A nanobody on an ankyrin repeat protein: a residue-by-residue walk through the interface

The target was an ankyrin repeat domain-containing protein from Actinomycetes; the chain used may be one domain of it. Ankyrin repeats are stacked helical units that commonly serve as protein-binding surfaces. The binder was a nanobody, a single antibody domain that makes contact mainly through three loops, CDR1 to CDR3. Nothing described here was made or tested in a laboratory: the structures and the binding outcomes are all computed predictions. Residues are numbered sequentially along each chain, not by an antibody scheme.

Target sequence: MEHEAAAYEPMTPAHLAVEHGDLRELTRLLDAGADPNEVWSNMTLLVHAIDMEADGATQTGKPLDASCTAVLLAYGADPERPSPDGTIPRLYAFHYRHGLAVRLLEAHIARRHGGTMQNPCPEFPPAEPHR

Starting binder sequence: DVQLQESGGGSVQAGGSLTLSCTASGLVDNNNRMGWYRQAPGKERELIATISSGGFITYKDSVQGRFIITRDNTGDNTKSTVTLQMNRLKPEDTAVYYCNTLIRSRAIATWGQGTRVTVSS

Modelled complex:
Amino acid sequence: MEHEAAAYEPMTPAHLAVEHGDLRELTRLLDAGADPNEVWSNMTLLVHAIDMEADGATQTGKPLDASCTAVLLAYGADPERPSPDGTIPRLYAFHYRHGLAVRLLEAHIARRHGGTMQNPCPEFPPAEPHR
Amino acid sequence: DVQLQESGGGSVQAGGSLTLSCTASGLVDNNNRMGWYRQAPGKERELIATISSGGFITYKDSVQGRFIITRDNTGDNTKSTVTLQMNRLKPEDTAVYYCNTLIRSRAIATWGQGTRVTVSS
């Protein structure tokens, strides 16, 4: 759907629920039939959840949380489907050191392939020293 | 309000290079994904490159290896600049190029005004 070049594109209700970490609203929408693979602004709900969770932990210092990622996967979000911009969820999670999301994604991928994960992400390297 | 300012378009002969720039100002943090789209005459707008706040990059296959997206944020997080270095330009790259910014803190995405690139054979 094309817009008038200068217009803002507000988030959909499901993406907004993910952005705010509102699990009650997210599950309500999914129970009502929202697509767990919904795309907004070239970002799937799953990639958005990974992005929000990783960034939130970094910005706030709070413990890493994978709640939105887990809910989306439980409701059938495709753990392997790239966002339209080419962002692969597992590689994105790895890039941001979102280890909980990497493990959840790999477990769901493995289940889809008979319990075996092909090409799992490596262990995270130590933080780079500047000495 | 967030403002997008694009620059760097123009005309160049095939094989040449151009650098596009897009600055998003009026931000409250650097939680924004930035990207470039283009629209050739009579064609639909297509995504060509993106860069996340943490530096995760994607390219469309047709530009991979020729275009380089980079990003710089100010230390106070009020501005983000994305740059698209376009090398080995072809006449097929002729289009209006648009910057797009997803601003998580405002739950919106917004577009630049577009900058024209013309590549003559």

In the starting model, the binder's CDR3 lay along the target's first strand and the loop after it. Binder A107 and A109 formed backbone hydrogen bonds with target M11 and E9, I108 rested on Y8, and L102 covered W40. Binder R104 formed salt bridges with the target acids E19, D51 and D55. From CDR1, N31 hydrogen-bonded to D55, while R33 paired with D85. CDR2 lay over the target's aromatic patch, with F56 against T87, Y92 and H95. This design was the first incumbent, the best design so far, against which each mutant was compared.

The first mutant carried N31->A in CDR1 and G54->Q in CDR2, and for the binder in complex with the target this was predicted to be an affinity-reducing change. In the incumbent, N31 hydrogen-bonded to target D55, and the backbone of G54 did so to H95 and Y96. Alanine cannot make the side-chain hydrogen bond, and glutamine adds bulk where glycine had none; either could have contributed. The mutant's own pose was too uncertain to show which, and the incumbent stayed.

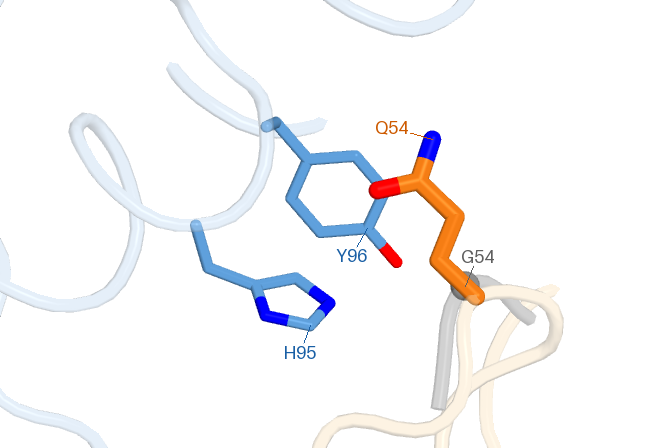
Close-up of G54->Q laid onto the earlier design's pose, with the old side chain gray, the new one orange and target residues H95 and Y96 blue. These views use one predicted model apiece and draw its polar contacts as dashes; the description keeps to bonds found in a majority of the models.

Next came F56->I and T58->A in CDR2 with R104->K in CDR3. Binding of the target after these mutations was predicted to deteriorate greatly. F56 had rested on T87, Y92 and H95; the T58 side chain had hydrogen-bonded to the backbone of D85; and R104 had bridged E19, D51 and D55. Isoleucine is not aromatic, alanine has no hydroxyl, and lysine keeps the charge but not arginine's broad, flat head group. Without a reliable new pose, the loss could not be divided among them. The incumbent was kept.

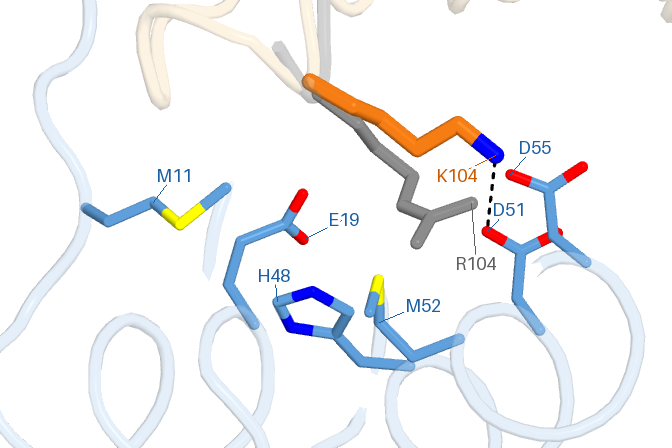
Close-up of R104->K with target residues M11, E19, H48, D51, M52 and D55.

A single CDR3 mutation followed, L102->Q. Against the incumbent, it was predicted to leave a much poorer binder. L102 had rested on target W40, a greasy contact between two nonpolar side chains. Glutamine is similar in length but polar, so the likely cost was placing an amide against that surface. The new contacts could not be modelled with confidence, and L102 remained.

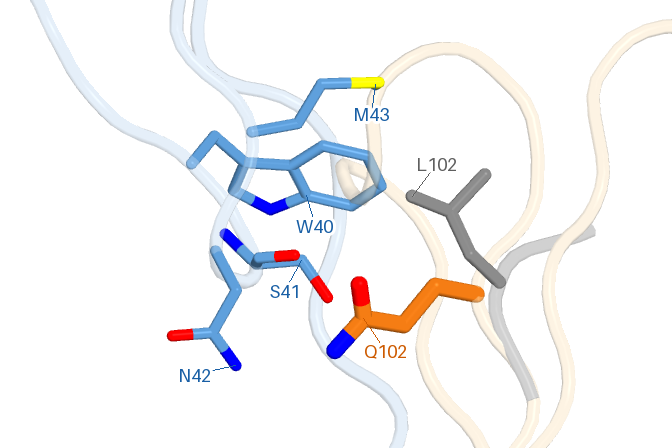
Close-up of L102->Q laid onto the earlier design's pose, with target residues W40, S41, N42 and M43.

The next mutant combined N31->H, S52->I and G54->I. Its predicted binding versus the incumbent was roughly equivalent. H31 kept the hydrogen bond to target D55 and also lay against it. I52 lost the hydrogen bond to Y96 but touched both Y92 and Y96, while I54 kept its backbone bond to H95, lost the one to Y96, and gained side-chain contact with both. Added nonpolar contact may have offset the lost hydrogen bonds. With no clear gain, the mutant was not carried forward.

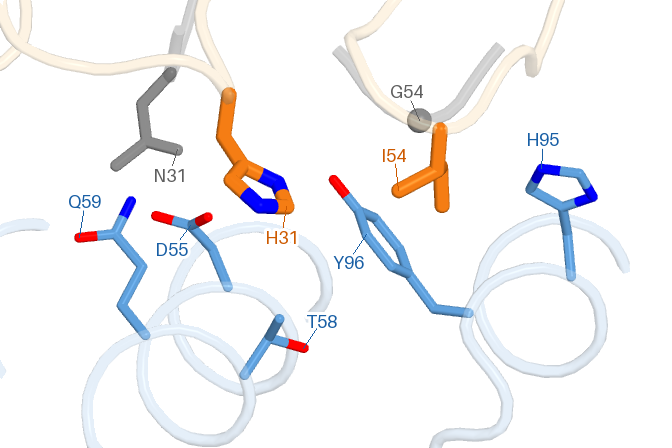
Close-up of N31->H and G54->I with target residues D55, T58, Q59, H95 and Y96.

Given N31->P and T58->I, the model expected diminished binding. Proline at 31 had no lasting contact with the target, whereas N31 had bonded to D55. I58 touched Y92 but gave up T58's side-chain hydrogen bond to the D85 backbone. Neither replacement side chain can form a hydrogen bond, which fits the loss, though the two effects were not separated. The incumbent stood.

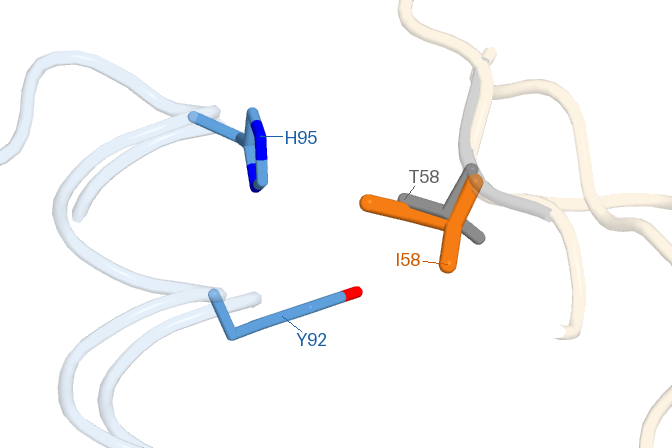
Close-up of T58->I, with the old binder laid onto the new pose and target residues Y92 and H95 shown.

Then A109->S was tried alone, in CDR3, and the predicted affinity went up. A109 had paired with target E9 through its backbone and touched W40. S109 kept both contacts, and its small hydroxyl added a hydrogen bond to S41, the probable source of the gain. This mutant became the new incumbent.

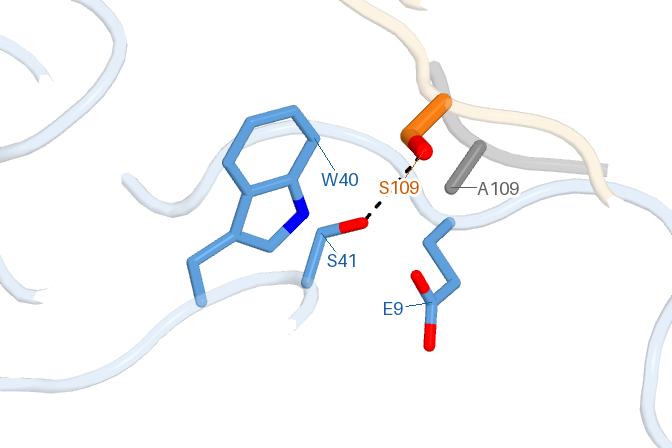
Close-up of A109->S with target residues E9, W40 and S41.

R104->M, again a single mutation, was predicted to be a strongly affinity-reducing change for the complex. R104 had formed salt bridges with E19, D51 and D55 on the target. Methionine has comparable reach but no charge, so it could not answer those acids. Its pose was not dependable enough to list new contacts, and the incumbent kept its arginine.

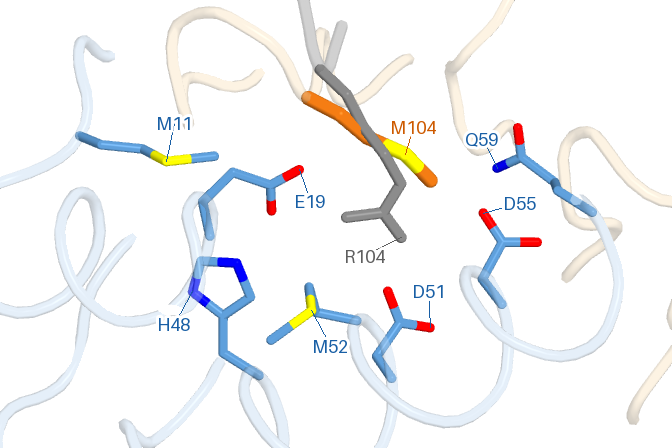
Close-up of R104->M laid onto the earlier design's pose, with target residues M11, E19, H48, D51, M52, D55 and Q59.

The following mutant carried S53->G and F56->L in CDR2 and I108->Y in CDR3. Binding after these mutations was predicted to improve. G53 lost the hydrogen bonds S53 had made to target D55 and Q59. L56 moved from H95, Y96 and R97 to a pocket lined by A54, T58 and Y96. Y108 stayed on Y8 but left P10. Nearby, the G54 backbone now bonded to D55, while R104 lost its bridge to that residue. A better-seated CDR2 is a plausible reason, but no single mutation could be credited. All three were carried forward.

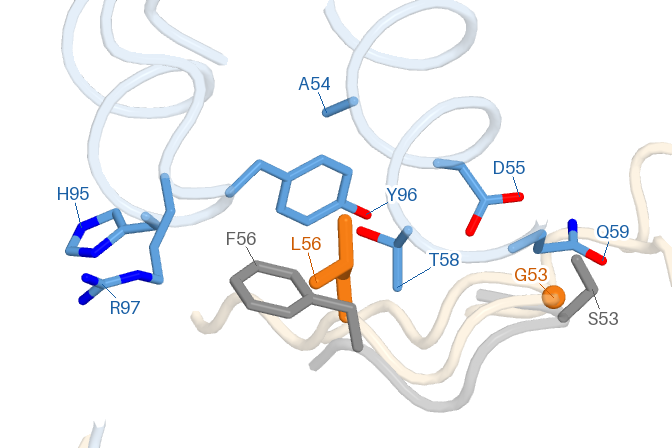
Close-up of F56->L and S53->G with target residues A54, D55, T58, Q59, H95, Y96 and R97.

L102->Q returned, now paired with A107->G. Against the new incumbent, the pair was predicted to leave a much poorer binder. Q102 still touched W40 and hydrogen-bonded to S41, but lost M11. G107 kept its backbone pairing with M11 and lost the methyl group's contact. Elsewhere, the backbone pairing of L47 with D85 disappeared. The new hydrogen bond evidently did not compensate, and the incumbent was unchanged.

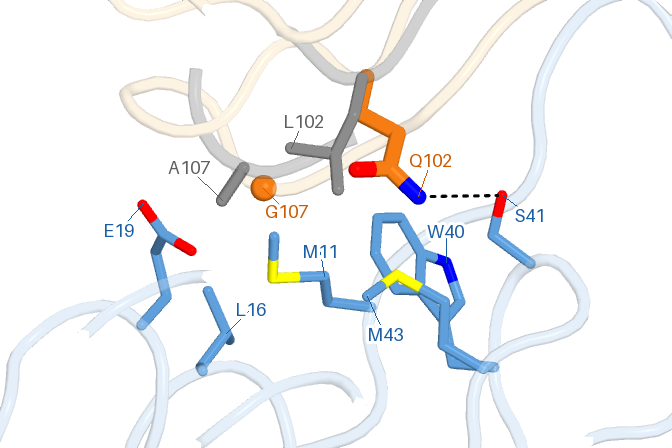
Close-up of L102->Q and A107->G with target residues M11, L16, E19, W40, S41 and M43.

L102->Q was then tested by itself in this background: much weaker than the incumbent, by prediction. L102 had rested on M11 and W40, and a polar side chain again suited that nonpolar surface poorly. The mutation was therefore enough for a large loss without A107->G, although its new pose was unclear. L102 stayed.

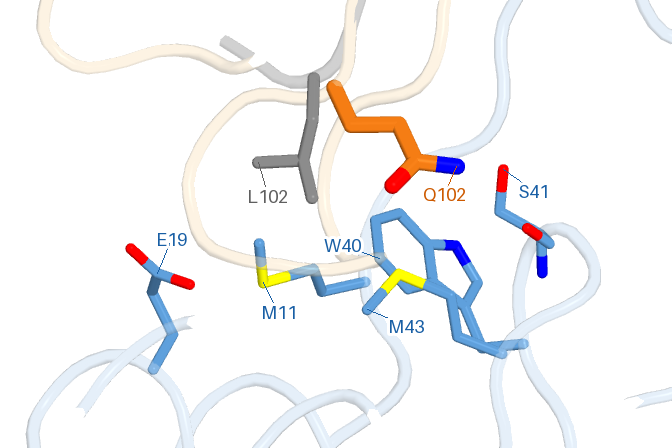
Close-up of L102->Q laid onto the earlier design's pose, with target residues M11, E19, W40, S41 and M43.

Given N31->R with A107->G, the model expected diminished binding. N31 now hydrogen-bonded to target Q59; R31 only lay against it. G107 preserved the backbone pairing with M11 but not the side-chain contact. Both changes removed something, and their shares remained unknown. Neither was adopted.

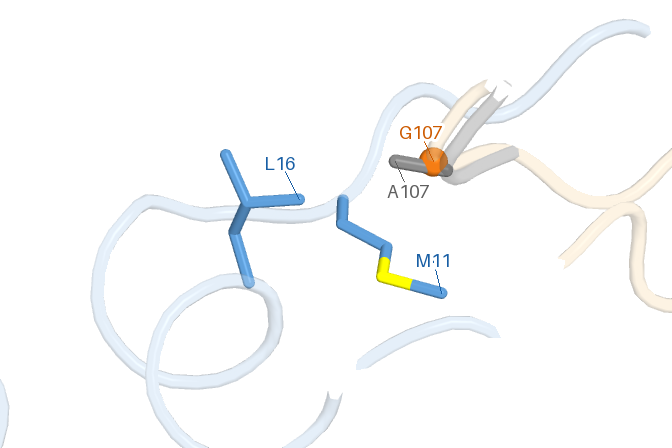
Close-up of A107->G with target residues M11 and L16.

For L56->Y with A107->G, predicted affinity went down. The binder shifted on the target: Y56 left A54, T58 and Y96 for T87, Y92 and H95, and R33 exchanged its salt bridge with D51 for one with D85. N31 lost its bond to Q59, and G107 again lost contact with M11's side chain. Tyrosine's size may have forced the shift, but the pair was not separated. The incumbent remained.

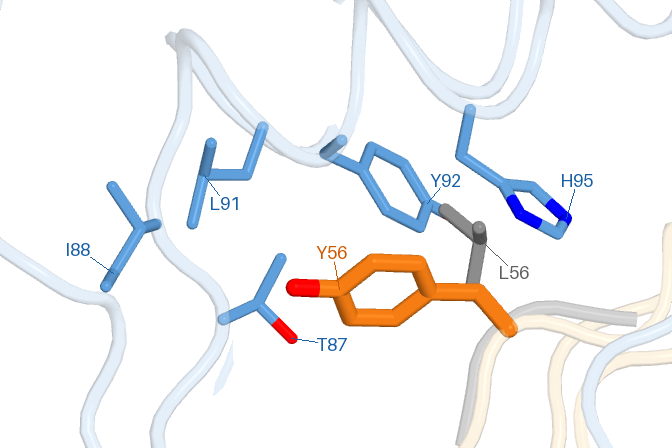
Close-up of L56->Y, with the old binder laid onto the new pose and target residues T87, I88, L91, Y92 and H95 shown.

S52->T in CDR2 and L102->I in CDR3 were introduced together, and for the complex this was predicted to be an affinity-enhancing change. T52 kept the hydrogen bond to target D55, and its extra methyl reached Y96. I102 stayed on W40 but gave up M11. The added contact at 52 may have helped, while 102 remained nonpolar; the credit could not be split. Both mutations entered the incumbent.

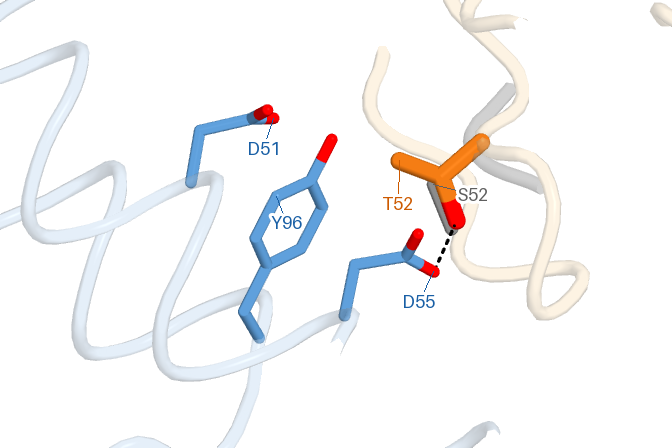
Close-up of S52->T with target residues D51, D55 and Y96.

Binding after N31->R, I57->T and A107->G was predicted to deteriorate greatly. R31 traded a hydrogen bond to Q59 for simple contact, and G107 lost its side-chain contact with M11. Position 57 had only grazed the target before and after, though neighboring L56 lost D55. These modest contact changes do not fully explain so large a drop. The incumbent held.

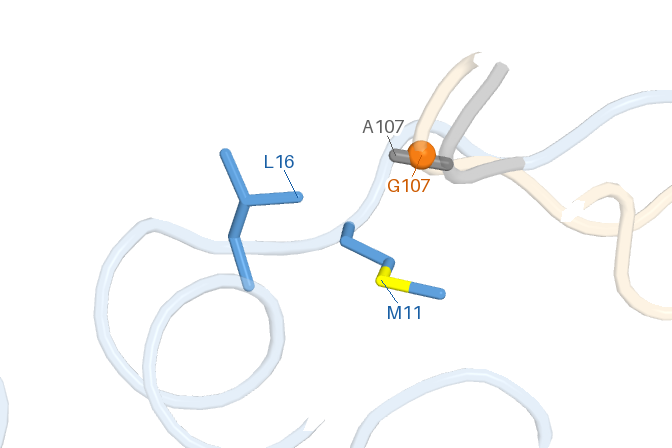
Close-up of A107->G with target residues M11 and L16.

Against the incumbent, N31->R, L56->Y and I102->Q together were predicted to leave a poorer binder. R31 gained salt bridges with E19 and D55, and Q102 gained hydrogen bonds to S41. Yet Y56 moved to T87, Y92 and H95, the pose shifted, and R33 again left D51 for D85. The new polar contacts apparently did not repay the disruption. None of the three was kept.

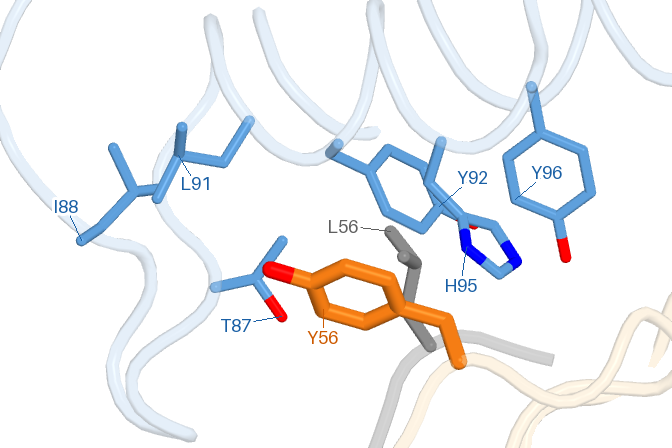
Close-up of L56->Y, with the old binder laid onto the new pose and target residues T87, I88, L91, Y92, H95 and Y96 shown.

N31->R and L56->Y were next joined by A107->G: much weaker than the incumbent, again by prediction. R31 bridged D55, but the binder shifted as before, with Y56 on T87, Y92, H95 and Y96, and G107 lost contact with M11's side chain. An added charge pair was evidently not enough to offset the other changes, whose shares were unresolved. The incumbent stayed in place.

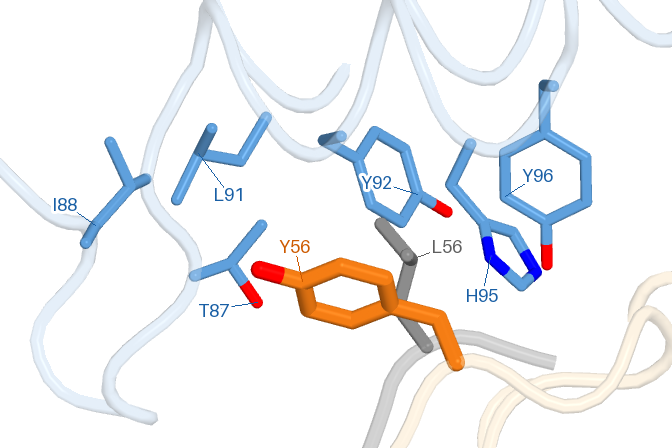
Close-up of L56->Y in this mutant, with the old binder laid onto the new pose and target residues T87, I88, L91, Y92, H95 and Y96 shown.

Given I102->Q alone, the model expected greatly diminished binding. Q102 touched W40 and S41 and hydrogen-bonded to S41, so it did not lack contacts. But the L47 backbone pairing with D85 and the T50 hydrogen bond to Y96 were lost. As with leucine, replacing a nonpolar side chain against W40 with a polar one probably carried the cost. I102 was retained.

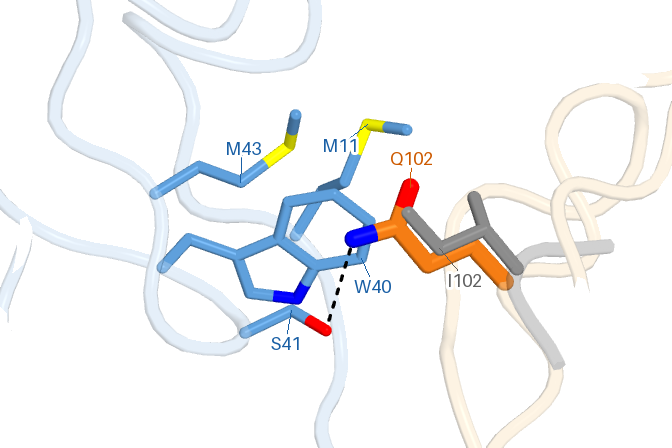
Close-up of I102->Q with target residues M11, W40, S41 and M43.

The last mutant combined T58->L, Y108->N and S109->K, and its predicted affinity went down sharply. T58 had touched Y92 and Y96, Y108 had lain on Y8, and S109 had bonded to E9 and S41 beside W40. Asparagine lacks tyrosine's ring, and lysine is far bulkier than serine. No trustworthy pose showed which change mattered most. The incumbent was not replaced.

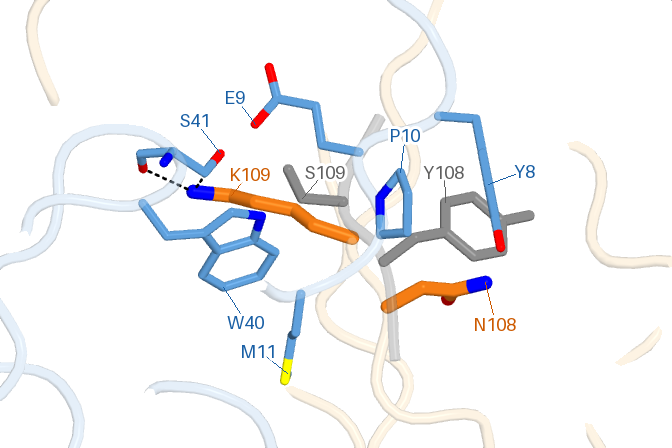
Close-up of S109->K and Y108->N with target residues Y8, E9, P10, M11, W40 and S41.

The overall best was therefore the mutant that introduced S52->T and L102->I, which also carried S53->G, F56->L, I108->Y and A109->S. It was predicted to bind far better than the starting design.

Final binder sequence: DVQLQESGGGSVQAGGSLTLSCTASGLVDNNNRMGWYRQAPGKERELIATITGGGLITYKDSVQGRFIITRDNTGDNTKSTVTLQMNRLKPEDTAVYYCNTIIRSRAYSTWGQGTRVTVSS

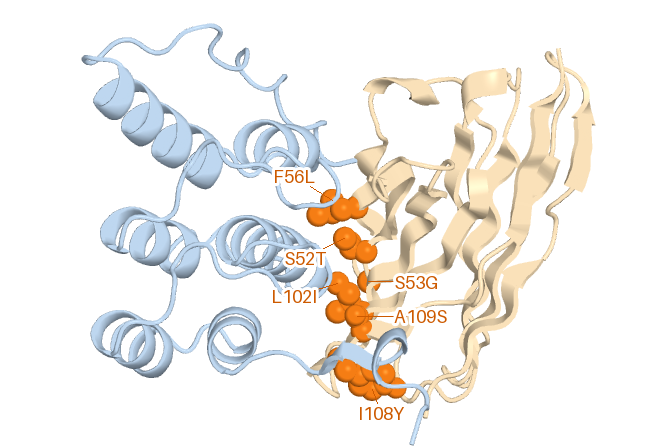
The whole final complex, with the target pale blue, the binder pale orange and the side chains that differ from the start shown as orange spheres.

What does this target want from a binder? The predictions favor a nonpolar, aliphatic side chain at 102 against W40: leucine and isoleucine both served, while glutamine alone was costly in each background, even when it bonded to S41. They favor arginine at 104, facing E19 and D51; uncharged methionine failed alone, and lysine appeared only in a losing combination. At 109, a small serine suits the space beside E9, S41 and W40, whereas bulky lysine is best avoided, with the caution that it was tried only in company.

Other lessons are softer. Leucine at 56 and threonine at 52 belong to the best design, fitting around D55 and Y96, but each arrived with other mutations. Tyrosine at 56 repeatedly accompanied a shifted pose and weaker predicted binding. Asparagine at 31 remains the safer choice: histidine was tolerated in a neutral combination, while alanine, proline and arginine appeared only in losing ones. The same doubt covers alanine at 107, where glycine kept the backbone pairing with M11 but never appeared in a winning mutant, and threonine at 58, whose replacements all came in losing groups. Overall, the predictions favor keeping the nonpolar contact at W40 and the charge pairing at the acids, then making small additions that leave the pose undisturbed.